# Shaping a nanobody against a Verrucomicrobiota protein

The target is a Peptidase S12 Pab87-related C-terminal domain-containing protein from a Verrucomicrobiota bacterium: MFGQKLRARYHITDTWLRRDGNWQIVASQAHRYYEDPAVGKADPNKFADFIGTYELASGQTRAVLSEGDTLFVERNGKKDQLLPETSDLFFRKGVEGRILFRYDKDGKVDALIDRRNNEDVVWRKKS

The starting binder is a 125-residue nanobody: EVQLLESGGGLVQPGGSLRLSCAASGRTFSTYPIGWFRQAPGKGREFVATIYWSGKYTYYGDSVKGRFTISRDNSKNTAYLQMNSLRAEDTAVYYCAAAKIQSPNIKDENAYDYWGQGTQVTVSS

Numbering runs sequentially along each chain, without an antibody scheme. The target site spans helical Ala48 and Asp49, loop residue Ile51, and strands that include Gly52, Ala63 to Glu67, Phe72 and Glu74.

The nanobody engages it with two of its three binding loops. In CDR2, Tyr52, Lys56 and Tyr57 meet the helix, while Trp53 rests on target Pro44 and Asn45. In CDR3, Ile101, Gln102 and Pro104 lie along the strands.

Each step alters the best design so far, called the incumbent, and is judged against it. All structures and outcomes here are computed, and none comes from an experiment.

## 1. Q102N

What does Q102N do in CDR3?

It makes the nanobody far less likely to bind, by the model. Binder Gln102 packs against target Ile51 and hydrogen bonds to target Ser66, including backbone to backbone. With asparagine, the nanobody cannot be placed reliably. The amide survives but sits one carbon closer to the backbone, so reach or backbone preference may matter.

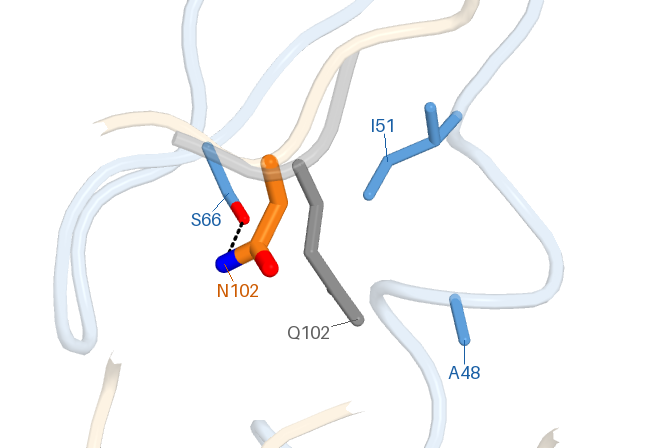
Q102N, with the old side chain in gray, the new one in orange, and target Ala48, Ile51 and Ser66 in blue. Dashes in these pictures mark polar contacts in a single prediction; the text goes by what most predictions agree on, which may be fewer bonds.

## 2. N105Y

How does the CDR3 substitution N105Y fare?

By the model, binding is much less likely. Binder Asn105 has no lasting contact with the target, yet tyrosine here leaves the complex without a dependable arrangement. Loss of a direct contact cannot explain this result.

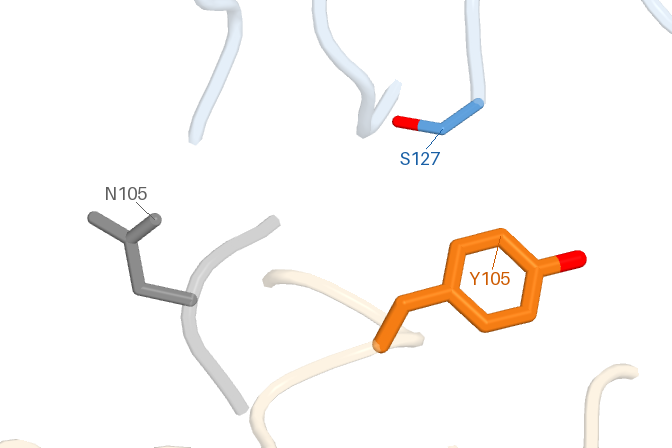
N105Y overlaid on the incumbent's pose, with target Ser127.

## 3. Y57E and P104A

What follows when Y57E in CDR2 is paired with P104A in CDR3?

The pair is far less likely to bind, the model predicts. Binder Tyr57 lies against target Ala48 and Asp49, hydrogen bonding to the latter, and binder Pro104 sits on target Gly52. The variant has no convincing fit. Charge repulsion or a looser loop could be responsible, but this step cannot separate them.

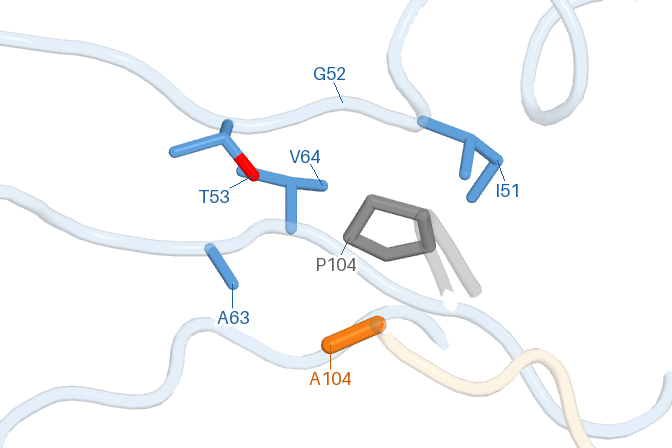
P104A on the incumbent's pose, among target Ile51, Gly52, Thr53, Ala63 and Val64.

## 4. D108N

What is the effect of D108N in CDR3?

The variant is about as likely to bind as before, by the model, and the incumbent stays. Neither aspartate nor asparagine at this binder position keeps in contact with the target, which suggests that the charge contributes little to the interface.

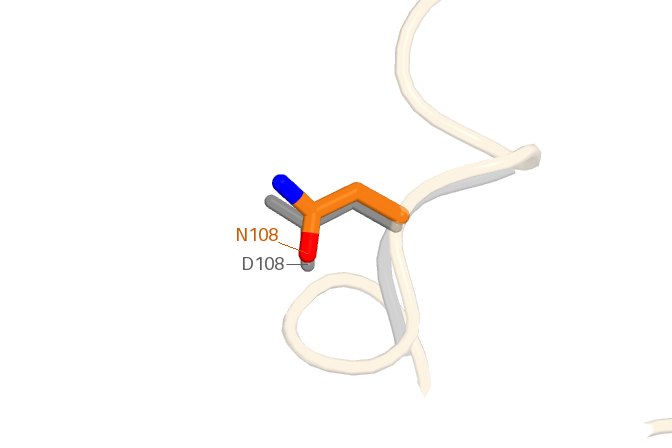
D108N, with no target residue near enough to draw.

## 5. I101H and P104S

How do I101H and P104S perform together in CDR3?

The model makes binding far less likely. Binder Ile101 packs against target Leu65 and Glu67, and binder Pro104 against target Gly52, whereas the variant's placement is uncertain. Both substitutions put polar groups where nonpolar side chains lay. That may spoil the packing, though neither can be blamed individually.

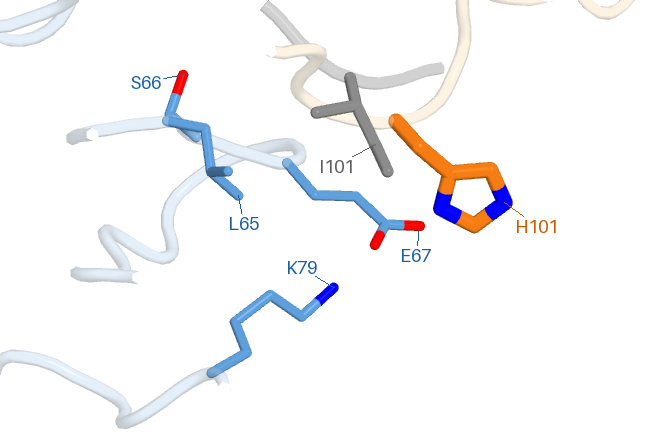
I101H superimposed on the incumbent's pose, beside target Leu65, Ser66, Glu67 and Lys79.

## 6. S103D

What happens when S103D adds a negative charge to CDR3?

Binding becomes much less likely in the model. Binder Ser103 only grazes target Ile51 and Leu65, and with aspartate no reliable complex emerges. A plausible cause is the cost of stripping water from a carboxylate beside these hydrophobic side chains.

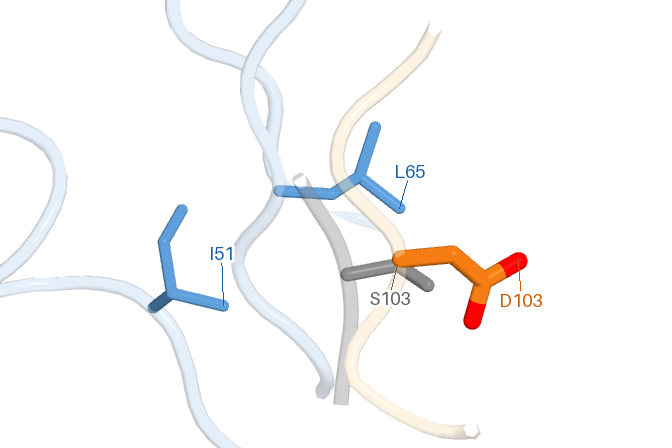
S103D laid over the incumbent's pose, near target Ile51 and Leu65.

## 7. Y57H and P104V

Where does combining Y57H with P104V lead?

This design is far less likely to bind, by the model. The contacts of binder Tyr57 with target Ala48 and Asp49, and of binder Pro104 with target Gly52, give way to an unsettled placement. Histidine lacks tyrosine's reach and valine lacks proline's backbone constraint, so either could contribute.

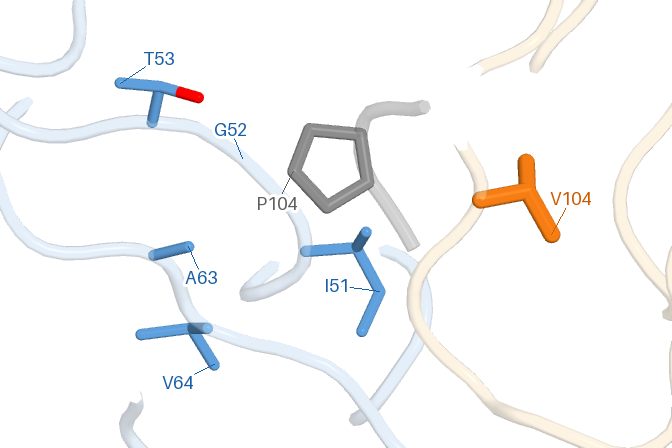
P104V on the incumbent's pose, with target Ile51, Gly52, Thr53, Ala63 and Val64.

## 8. Y57E

How does Y57E behave on its own?

The model rates it far less likely to bind, so this substitution alone could account for step 3. No trustworthy arrangement is found. Glutamate removes the ring that covers target Ala48 and Asp49, and it probably replaces the hydrogen bond to that aspartate with repulsion between like charges.

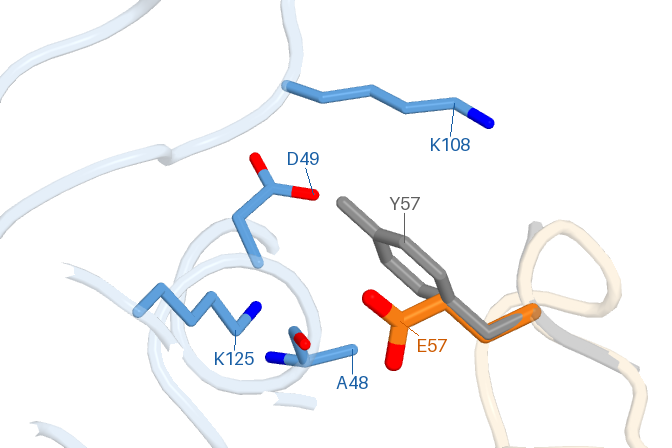
Y57E overlaid on the incumbent's pose, with target Ala48, Asp49, Lys108 and Lys125.

## 9. P33A and N105Y

What comes of joining P33A in CDR1 to N105Y in CDR3?

The combination is more likely to bind, by the model, and becomes the incumbent. Where binder Asn105 had no steady partner, Tyr105 packs against target Ala63 and hydrogen bonds to target Glu74, roles suited to a ring tipped with a hydroxyl. Binder Ser103 settles onto target Leu65, while binder Trp53 and Gln102 lose their packing on target Pro44 and Ile51, respectively.

Binder position 33 holds no steady target contact before or after. Yet N105Y alone fares badly in step 2, so P33A seems to act indirectly, perhaps letting the loops accommodate the tyrosine. Its effect alone is untested.

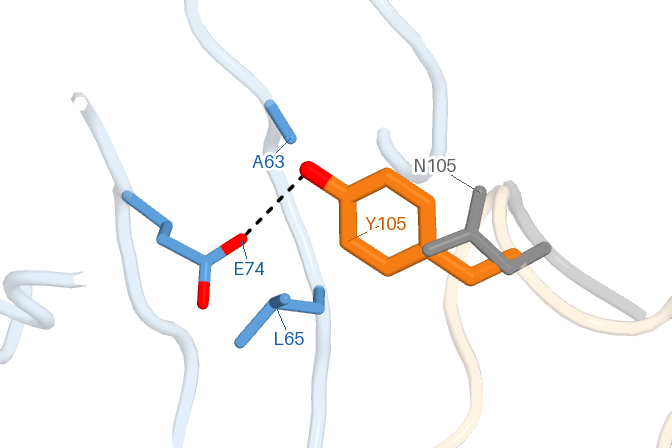
N105Y with target Ala63, Leu65 and Glu74.

## 10. Q102Y and P104K

How does the new incumbent respond to Q102Y with P104K?

It becomes far less likely to bind, according to the model. Binder Gln102 shares a backbone hydrogen bond with target Ser66, and binder Pro104 now rests on target Gly52 and Ala63. The variant cannot be positioned with confidence. A bulky ring or a long, charged side chain could each disturb this close approach to the strands.

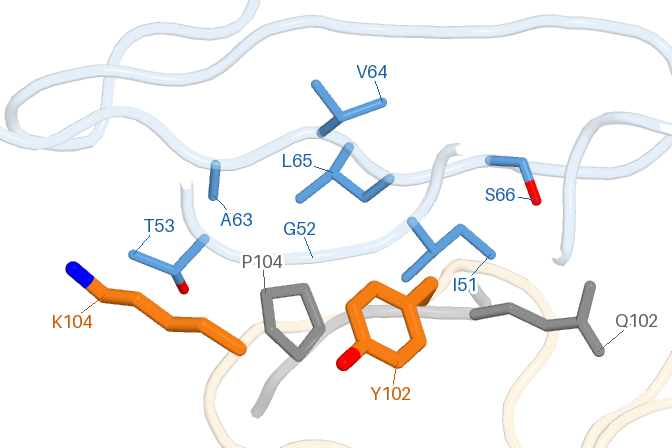
Q102Y and P104K on the incumbent's pose, with target Ile51 to Thr53 and Ala63 to Ser66.

## 11. Q102F

What does an aromatic ring do when introduced by Q102F?

By the model, the nanobody is much less likely to bind. The incumbent's backbone bond from Gln102 to target Ser66 gives way to an uncertain complex. Phenylalanine has the same backbone groups, so its ring may keep the loop from lining them up.

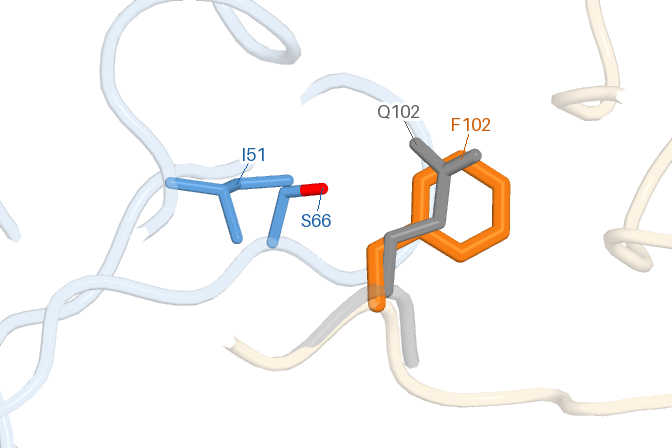
Q102F beside target Ile51 and Ser66.

## 12. Q102Y

And how does Q102Y fare alone?

It too is far less likely to bind in the model, with no dependable pose to preserve the backbone bond to target Ser66. The drop in step 10 therefore does not require P104K. With a shorter amide and both rings disfavored, glutamine's slender, flexible shape appears to suit the position.

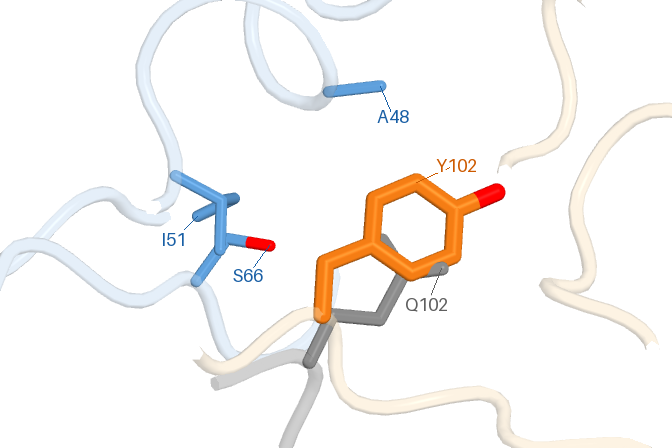
Q102Y near target Ala48, Ile51 and Ser66.

## 13. W53S

What results from W53S in CDR2?

The model finds the variant more likely to bind, and W53S is carried forward. Binder Trp53 leans on target Asn45, whereas Ser53 makes no persistent contact. The contacts do not explain the gain, though a large ring with so little to rest on may hinder the seating of its neighbors.

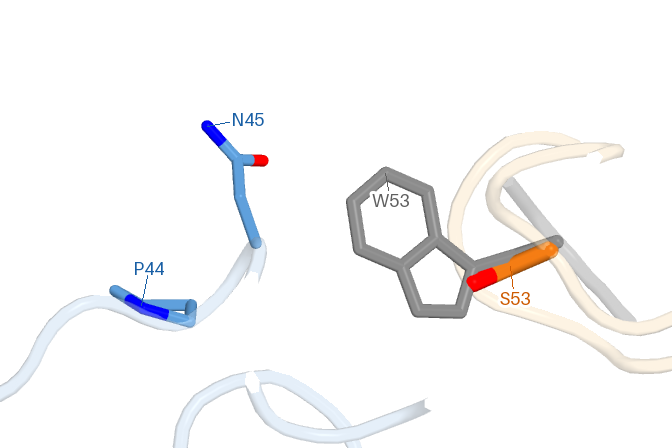
W53S with target Pro44 and Asn45.

## 14. P104V

How does P104V do as a single substitution?

It is less likely to bind, by the model, so proline stays. Binder Val104 still packs on target Gly52, and binder Gln102 gains a hydrogen bond to target Ser66. However, binder Ser103 leaves target Leu65, and binder Tyr105 loses its hydrogen bond to target Glu74. Proline's rigidity probably helps position the adjacent residues.

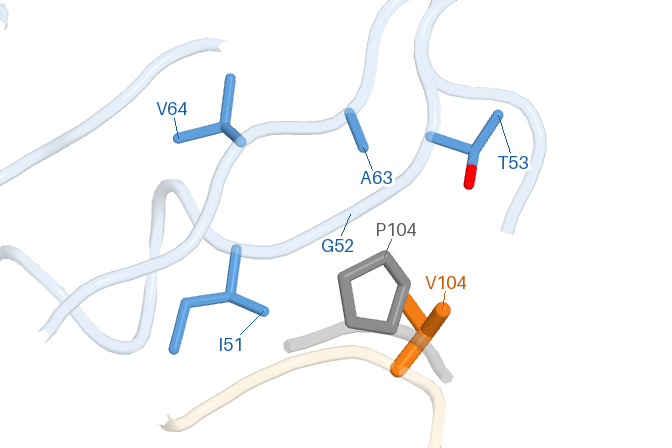
P104V among target Ile51, Gly52, Thr53, Ala63 and Val64.

## 15. Y52R

What does Y52R bring to CDR2?

Binding is less likely, the model indicates, and the incumbent stands. Binder Tyr52 packs against target Ala48 and Ile51, but Arg52 keeps only the isoleucine contact. A flat ring seems to cover this nonpolar patch better than a flexible, charged chain.

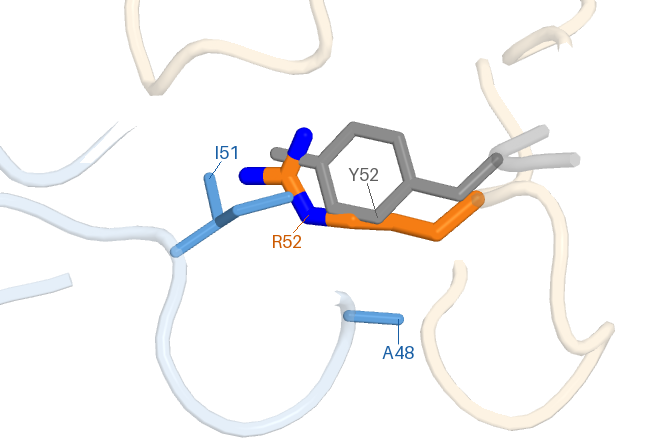
Y52R beside target Ala48 and Ile51.

## 16. I101L and A111R

How do I101L and A111R fare together in CDR3?

The design is more likely to bind, by the model, and both are kept. Binder Leu101 retains isoleucine's contact with target Leu65 and trades target Glu67 for Phe72, a more hydrophobic partner. Binder Ala111 has no stable contact, whereas the long, positive Arg111 forms a salt bridge with target Glu74. Binder Tyr105 gives up its hydrogen bond to that glutamate and packs on target Ala63 again. Either substitution, or both, could supply the gain.

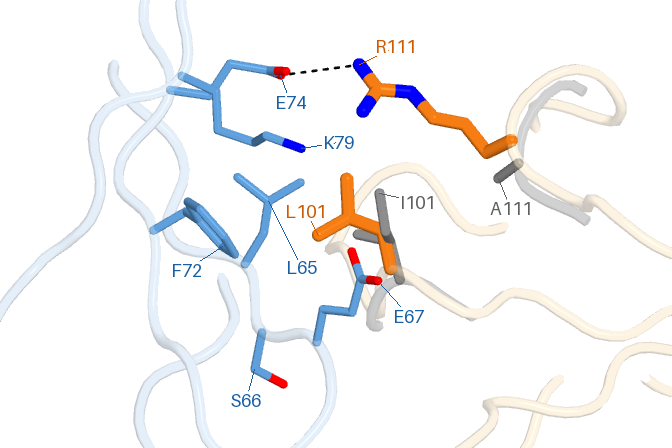
I101L and A111R with target Leu65, Ser66, Glu67, Phe72, Glu74 and Lys79.

## The resulting design

The best design overall carries P33A, W53S, I101L, N105Y and A111R: EVQLLESGGGLVQPGGSLRLSCAASGRTFSTYAIGWFRQAPGKGREFVATIYSSGKYTYYGDSVKGRFTISRDNSKNTAYLQMNSLRAEDTAVYYCAAAKLQSPYIKDENRYDYWGQGTQVTVSS

By the model, it is far more likely to bind than the starting nanobody, and its interface is predicted with confidence.

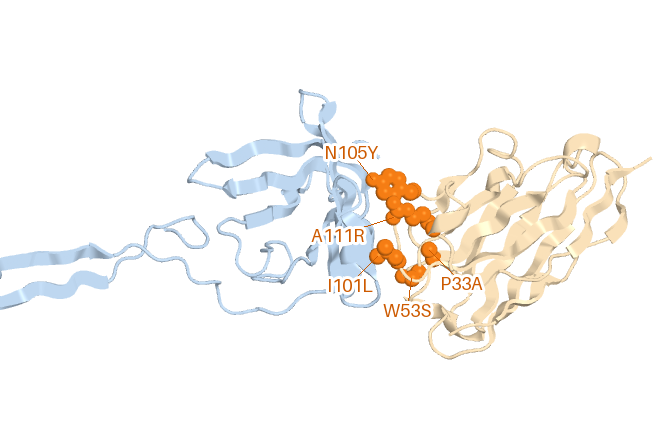
The final complex, with the target in pale blue, the binder in pale orange and the substituted side chains as orange spheres.

## What this target wants

Around the helix, the predictions favor aromatic rings and a positive charge. Binder Tyr52 covers target Ile51, binder Tyr57 lies over target Ala48 and Asp49, and binder Lys56 forms a salt bridge with that aspartate. Nearby, serine is preferred to tryptophan at binder position 53.

Along the strands, they favor a CDR3 that keeps Gln102 for its backbone bond to target Ser66, small, neutral Ser103 against target Leu65, and rigid Pro104 over target Gly52 and Ala63. Around this core, binder Lys100 packs on target Glu67, hydrophobic binder Leu101 meets target Leu65 and Phe72, and positive binder Arg111 pairs with target Glu74. The leucine and arginine are supported only as a pair, and binder Tyr105, on target Ala63, only alongside P33A.

The predictions argue against acidic side chains at binder positions 57 and 103, arginine at 52, a shorter amide or an aromatic ring at 102, and replacing the proline at 104.